The target was a DUF721 domain-containing protein from Bacteroidales. Its site was a mostly helical surface near the start of the chain, where a run of hydrophobic side chains was bordered by charged and polar ones.

Target sequence: MRRQNTESIGAVITQFLREQGLEKPFLEHKVVEAWPRLLGTTVAHYTGKMEVRNGVLYVQIRSAALRSELFLCRFKLVEKLNAEVGAEVLTDIRLL

Starting design, a 90-residue minibinder: QHMSALAIILRKMNAFRRFVRRVKRMLSEGASPAEKEEVEEDLQSILSVFRRMAKRAREEEEEDEEDEEVAEAIEELIEELEELIEEIAQ

Predicted starting complex, target first:
């Protein structure tokens, strides 16, 4: 855990979220926001509903060919999404 | 000892108001454009969480009057957060 020499606004936000029990849903939302940024506009176009439950990202993909391609790399996607958010939010992705 | 959902949300409202005052003070003491952008992104994410909480509370209020009061309290937090975000965007 990084120790800050001076308090930043980001640290104040993080502490508030932890104190109020909101950090988990906050990070889950960050993951959902990161999906289109990391995967690009084509994948975003075929992406439907997304939800995180129990560490698993459920995402609707409206193209069977794309769904198969994403399945083959889903654990790398977990790694990239967690790295983008800066926390171990996901353990798996389920493509629907 | 047992706290109702309303008592819990009122305690959270007090903590939220202290949080907002602290963030406003820190921004007034100086924040870079990059820091302001990061703060705004984080606050938008918190806003999304509050909106989902309020929606859930509204869906449940048909079964319990206390859920209506919880929803109203969360909606007040949403309004305060929206005002803070608008101030940062100026």
């Amino acid at each position: 855990m990084r120790r800050q020499n001076t308090e930043s606004i980001g640290a104040v936000i993080t502490q508030f979220l932890r104190e109020q029990g909101l950090e988990k849903p906050f990070l889950e939302h960050k993951v959902v926001e990161a999906w289109p940024r990391l995967l690009g506009t084509t994948v975003a176009h075929y992406t439907g509903k997304m939800e995180v439950r129990n560490g698993v990202l459920y995402v609707q993909i409206r193209s069977a060919a794309l769904r198969s391609e994403l399945f083959l790399c889903r654990f790398k996607l977990v790694e990239k999404l967690n790295a983008e958010v800066g926390a171990e939010v996901l353990t798996d992705i389920r493509l629907l | 000892q047992h706290m109702s959902a309303l008592a819990i949300i009122l305690r959270k409202m007090n903590a939220f108001r202290r949080f907002v005052r602290r963030v406003k003070r820190m921004l007034s003491e100086g924040a870079s454009p990059a820091e302001k952008e990061e703060v705004e992104e984080d606050l938008q994410s918190i806003l999304s969480v509050f909106r989902r909480m309020a929606k859930r509370a509204r869906e449940e209020e048909e079964e319990d009057e206390e859920d209506e009061e919880v929803a109203e309290a969360i909606e007040e937090l949403i309004e305060e957060l929206e005002e803070l975000i608008e101030e940062i965007a100026q």

All structures and outcomes described here were computed, and none was tested experimentally.

The binder initially met the target with two helices. From the first, Phe16, Phe19, Val23, Met26 and Leu27 covered target Ile9, Val12, Ile13 and Phe16, while Lys12 and Arg22 made polar contacts on either side. The second ran from target Ile9 and Ile13 across Leu17, Leu22, Pro25 and Phe26, and reached a polar edge formed by target His29, Lys30 and Glu33. Each variant was built on and compared with the working design, the best one up to that point.

Predicted binding under F19S+E35Y was severely impaired. Phe19, in the binder's first helix, had rested against target Val12, Ile13 and Phe16, while Glu35 in the second only grazed target Ile9. The variant could not be placed reliably on the target. A small, polar serine probably left the hydrophobic patch uncovered, although the tyrosine may have contributed.

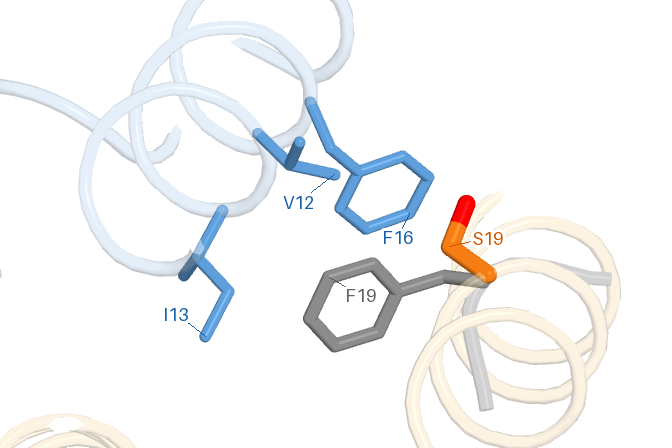
F19S is shown beside target Val12, Ile13 and Phe16, with the old side chain in gray, the new one in orange and target residues in blue. In every panel, a dashed line is a polar contact in that particular model; the description keeps to bonds found in a majority of the models.

In the F19K+E35F variant, the modelled association was far weaker than in the working design, and again no dependable complex emerged. Lysine is longer than serine, but it would bring a charge into the nonpolar surroundings of binder position 19. That was a plausible cause, though it could not be separated from the aromatic ring at position 35.

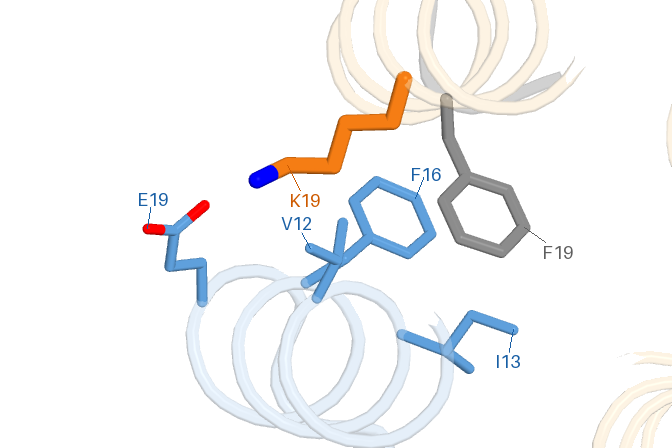
F19K is shown with target Val12, Ile13, Phe16 and Glu19.

Against the working design, A15L+E41T lost on predicted affinity. Leucine at position 15 of the first helix only brushed target Phe16 and Gln20, as alanine had. Threonine at position 41 of the second was as marginal to target Lys30 as glutamate had been. The contacts did not explain the loss.

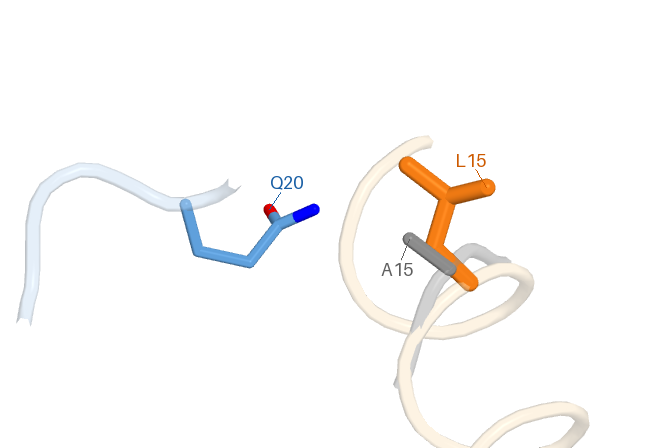
A15L is shown next to target Gln20.

With K12Y+A31M in place, the binder was expected to hold the target much more loosely. Lys12 in the first helix had hydrogen-bonded to target Gln20, including its backbone, and the binder's loop residue Ala31 lay at the fringe of target Ile9. Tyrosine may have been unable to reproduce the bonds of the flexible lysine, but the complex was too uncertain to show either replacement's role.

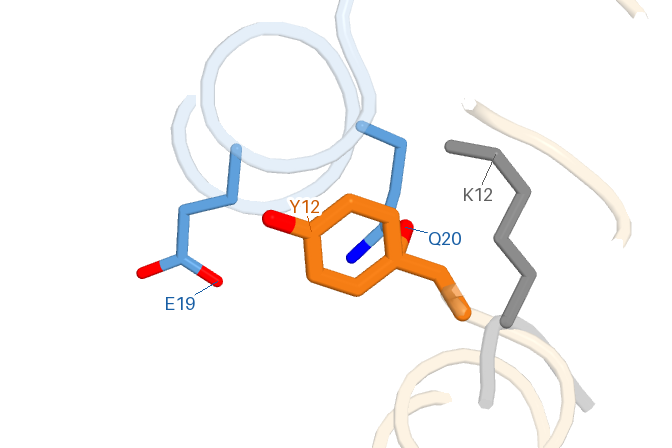
K12Y is shown with target Glu19 and Gln20.

Versus the working design, F16L+S45N was predicted to bind far worse. Binder Phe16 had packed against the target's own Phe16, which the smaller leucine scarcely reached. In the second helix, Asn45 kept the serine's contact with target Phe26 and added His29, but gave up the hydrogen bond to target Glu33. Either the thinner packing or the missing bond could have been responsible.

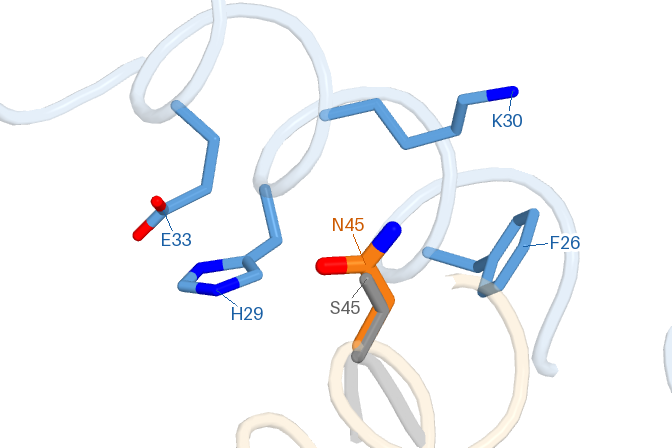
S45N is shown among target Phe26, His29, Lys30 and Glu33.

For E35S+S45Q, computed affinity was sharply down, and no trustworthy binding arrangement was found. Binder Glu35 had been peripheral to target Ile9, whereas Ser45 had sat against target Phe26 and bonded to Glu33. Glutamine can also form hydrogen bonds, but it may have been too long for a place where the two helices came so close.

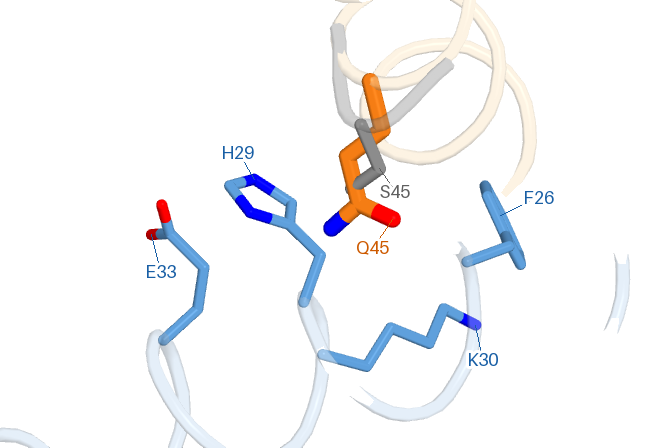
S45Q is shown among target Phe26, His29, Lys30 and Glu33.

Modelled binding under M26I+D42Y was impaired. Met26 in the first helix had stretched across target Glu7, Ser8, Ile9 and Val12, of which isoleucine reached only Ile9. In the second helix, Tyr42 retained target Ile13 and Phe26 and added Gly10, but could not form the aspartate's salt bridge to target Lys30. A bond from binder Lys12 to target Gln20 also disappeared, as did the packing of binder Leu27 on target Ile9. The added ring apparently did not make up for these losses.

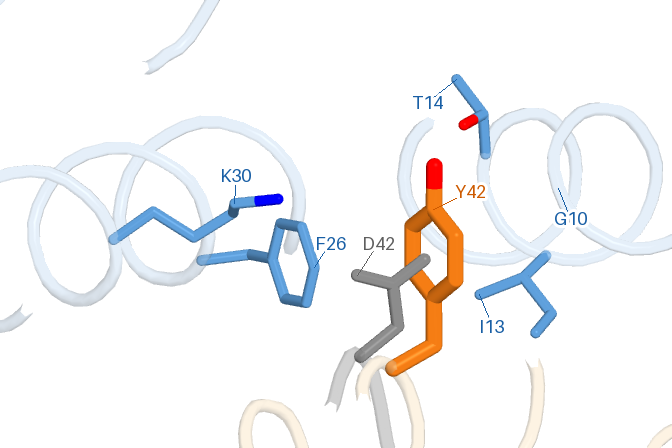
D42Y is shown with target Gly10, Ile13, Thr14, Phe26 and Lys30.

In the R22H+E35D variant, the predicted interaction was weaker than in the working design. His22 in the first helix still touched target Val12 but lacked the arginine's salt bridge to target Glu7, in keeping with a shorter, mostly neutral side chain. Binder Asp35 lost even the glancing contact with target Ile9. The salt bridge seemed the likelier cause, though it was not isolated.

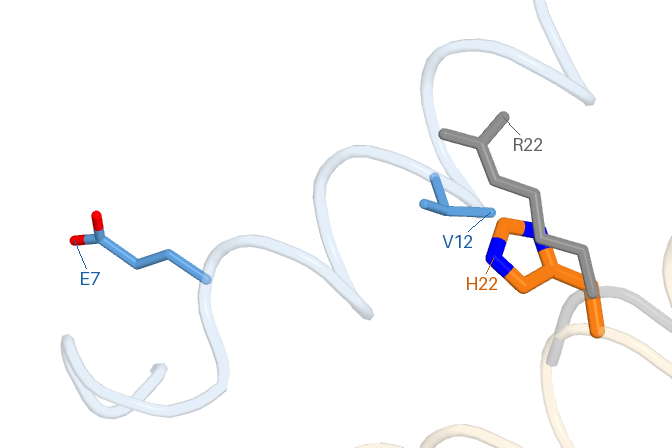
R22H is shown beside target Glu7 and Val12.

Against the working design, R22F+E35V lost heavily on computed affinity and gave no credible complex. Phenylalanine at binder position 22 might have covered target Val12 as arginine had, but it offered no charge to target Glu7. The effect of valine at position 35, near target Ile9, remained unknown.

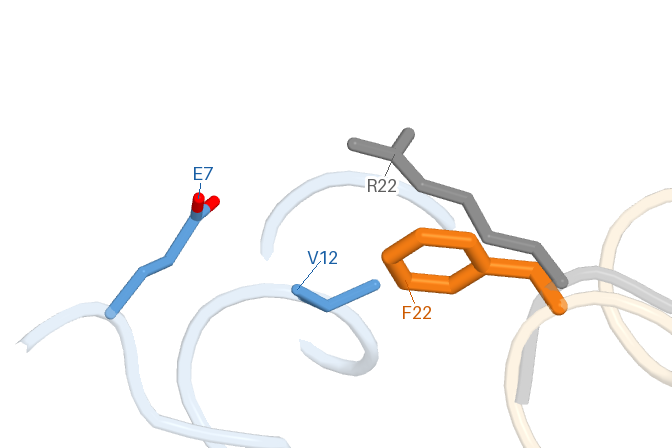
R22F is shown beside target Glu7 and Val12.

Once K12S+D42A was introduced, the binder was predicted to bind far more loosely, and its position on the target became uncertain. The replacements removed the side chains that had bonded to target Gln20 and paired with target Lys30, and binder Asp42 had also leaned on target Ile13 and Phe26. Stripping polar anchors from both helices at once may have been too much.

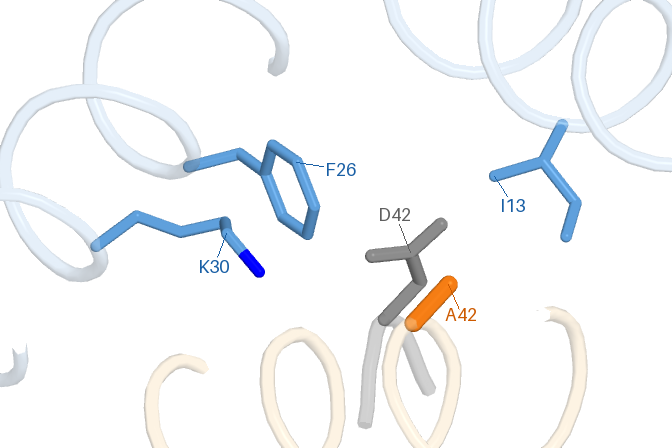
D42A is shown with target Ile13, Phe26 and Lys30.

Versus the working design, F19M+S45T was predicted to bind better, and both replacements were carried forward. Binder Thr45 kept the contact with target Phe26 and the hydrogen bond to Glu33 while adding packing against His29 and Lys30, as might be expected from a side chain that retains serine's hydroxyl and adds a methyl group. Binder Met19 stayed hydrophobic and held target Phe16, but let go of Val12 and Ile13. Elsewhere, binder Ala15 settled against target Phe16 and Gln20, binder Lys12 lost a bond to Gln20, and binder Phe50 left target Leu22. Threonine offered the more obvious explanation, but the gain belonged to the pair.

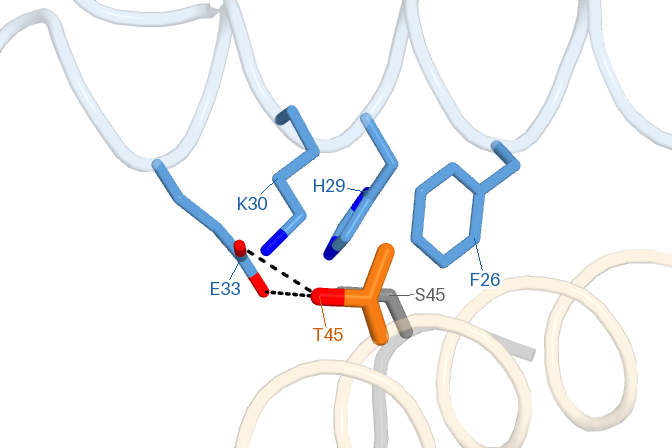
S45T is shown among target Phe26, His29, Lys30 and Glu33.

For D42Q+T45L, predicted affinity fell far below that of the new working design, with no reliable placement on the target. Glutamine lacked the charge with which binder Asp42 had engaged target Lys30, and leucine lacked the hydroxyl that Thr45 had offered target Glu33. Together they probably undid the second helix's match to the polar edge.

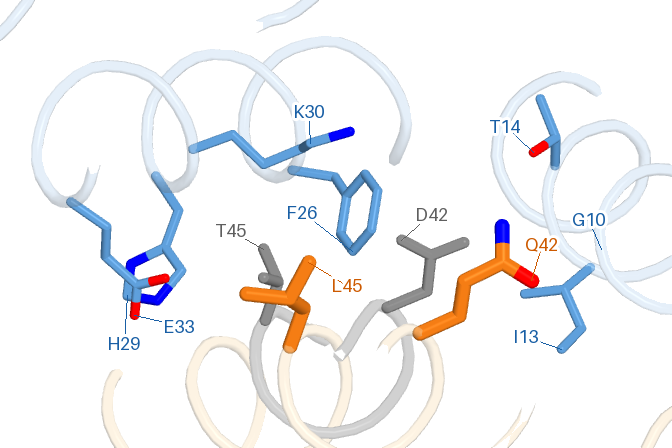
T45L and D42Q are shown with target residues including Ile13, Phe26, His29, Lys30 and Glu33.

Computed binding under V23I+T45S was impaired. Ile23 in the first helix kept the valine's contact with target Ile9 and added Ile13. Binder Met19 also reached Ile13, and binder Arg22 bonded to target Gln15. Serine at position 45 preserved the bond to target Glu33 but lost the packing on His29. This fitted a useful role for the threonine methyl, although crowding by Ile23 was also possible. Extra contacts alone did not ensure a better result.

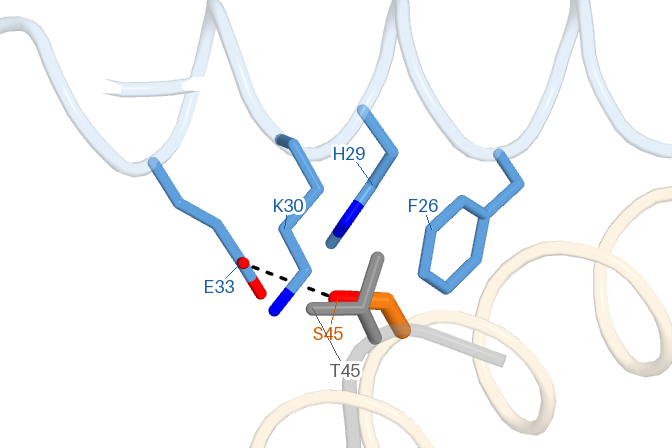
T45S is shown among target Phe26, His29, Lys30 and Glu33.

In the E35D+E38R variant, modelled binding was about as strong as in the working design, which was retained. Binder Glu35 had by now come to rest on target Ile9, and aspartate lost that contact. Position 38, also in the second helix, made no lasting contact with either charge, while binder Thr45 gained packing on target Glu33. The tie suggested that histidine had caused the earlier loss with R22H+E35D, though the backgrounds differed.

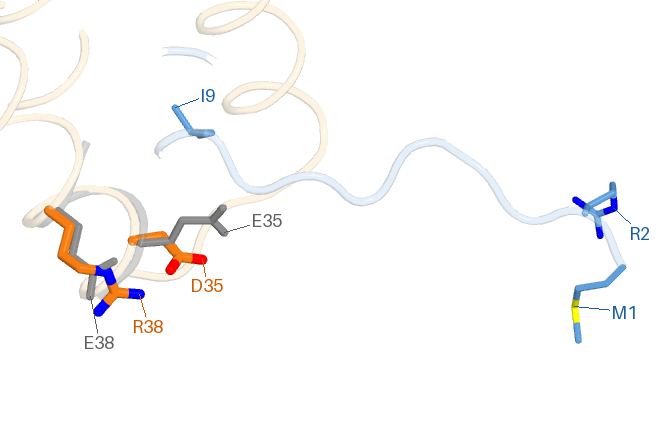
E35D and E38R are shown with target Met1, Arg2 and Ile9.

Against the working design, A15G+R52V roughly tied on predicted affinity and was not kept. Gly15 only skimmed target Phe16 and Gln20, where alanine had packed, and Val52 in the second helix lost the arginine's faint contact with target His29. Binder Ser48 also lost its hydrogen bond to His29. New contacts from binder Met19 to target Ile13 and from binder Arg22 to target Gln15 may have compensated.

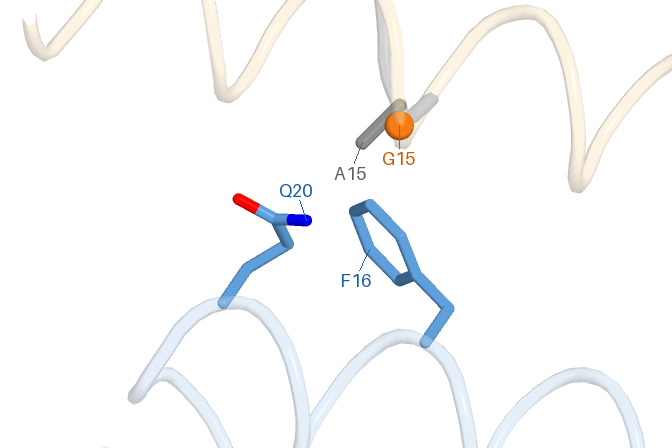
A15G is shown beside target Phe16 and Gln20.

With L6R+I46L in place, the binder was expected to hold the target more tightly, and this variant became the working design. Position 6 in the first helix had no persistent target contact before or after. In the second helix, Leu46 kept target Phe26 but lost the isoleucine's contact with Leu17. Binder Leu43 gained target Ile13, while binder Ala15 drew away from target Phe16. Leucine favors helices more than isoleucine does and may have seated this one better, but the contacts gave no clear explanation, and an indirect effect of Arg6 could not be excluded.

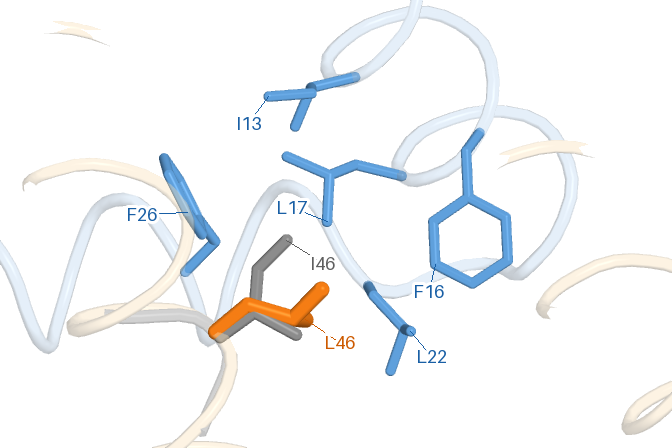
I46L is shown with target Ile13, Phe16, Leu17, Leu22 and Phe26.

Versus this working design, M26V+D42A was predicted to bind worse. Binder Met26 had spanned target Ser8, Ile9 and Val12, whereas valine reached only Ile9. Binder Ala42 lost the salt bridge to target Lys30 and hardly met Ile13 or Phe26. Binder Glu35 also left target Ile9, although Arg22 gained a bond to target Gln15. As with M26I+D42Y, shorter reach and a missing charge were both plausible causes.

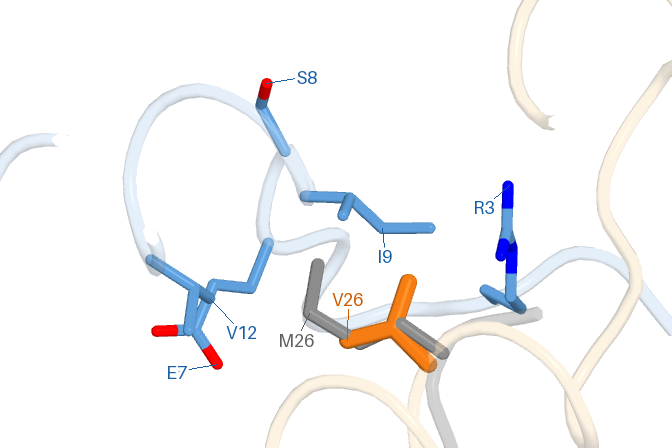
M26V is shown with target Arg3, Glu7, Ser8, Ile9 and Val12.

For M26F+Q44Y, computed affinity was down. Despite its size, binder Phe26 touched only target Ile9, and position 44 in the second helix stayed out of steady contact. Binder Leu27 and Glu35 lost target Ile9, and binder Leu43 lost target Ile13. New hydrogen bonds from binder Arg22 and Arg52, to target Gln15 and His29 respectively, did not rescue the variant. With Asp42 intact this time, the result strengthened the inference that methionine's flexible chain suited this surface.

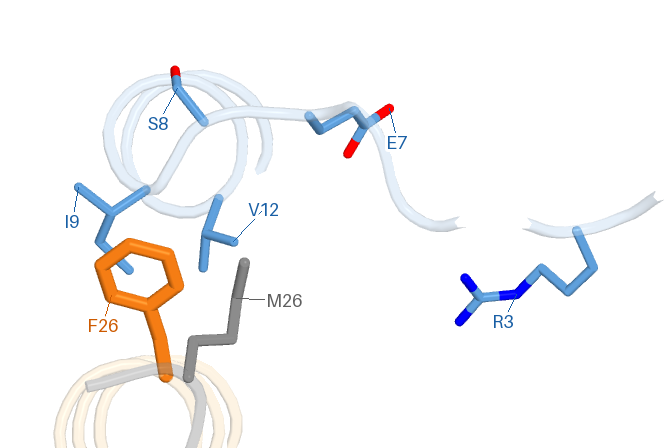
M26F is shown with target Arg3, Glu7, Ser8, Ile9 and Val12.

The best design overall carried L6R+F19M+S45T+I46L. It was predicted to bind far better than the starting design, and its interface was modelled with confidence.

Final sequence: QHMSARAIILRKMNAFRRMVRRVKRMLSEGASPAEKEEVEEDLQTLLSVFRRMAKRAREEEEEDEEDEEVAEAIEELIEELEELIEEIAQ

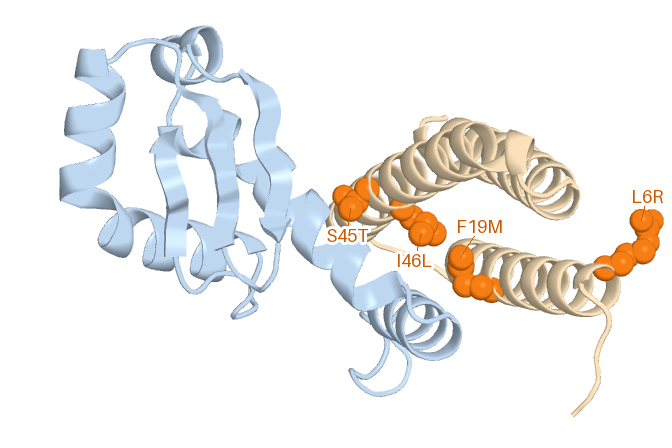
The final complex is shown with the target in pale blue, the binder in pale orange and the side chains that differ from the start as orange spheres.

The predictions favored a binder that covered the target's hydrophobic stretch with well-fitted nonpolar side chains. Binder Phe16 and Met19 lay on target Phe16, while binder Val23, Met26, Leu27 and Val39 surrounded target Ile9. Along the second helix, Leu43, Leu46, Val49 and Met53 met target Ile13, Phe26, Pro25 and Leu22, respectively. Position 19 appeared to need a sizeable hydrophobic residue, and position 26 a long, flexible one.

At the polar edge, they favored aspartate at binder position 42 to pair with target Lys30, and a small hydroxyl residue at 45, preferably threonine, to bond with target Glu33. Arginine remained the preferred residue at binder position 22, although in the final complex it packed on target Val12 without the original salt bridge. Binder Ser48 bonded to target His29, and binder Glu35 and the Gly30 backbone engaged target Arg3, but variants that lost the Ser48 bond or shortened Glu35 had managed a tie.

Because replacements always came in pairs, each of these preferences was an inference. Within that limit, the predictions argued against serine or lysine at binder position 19, branched or aromatic residues at 26, loss of the negative charge at 42, and side chains larger than threonine at 45.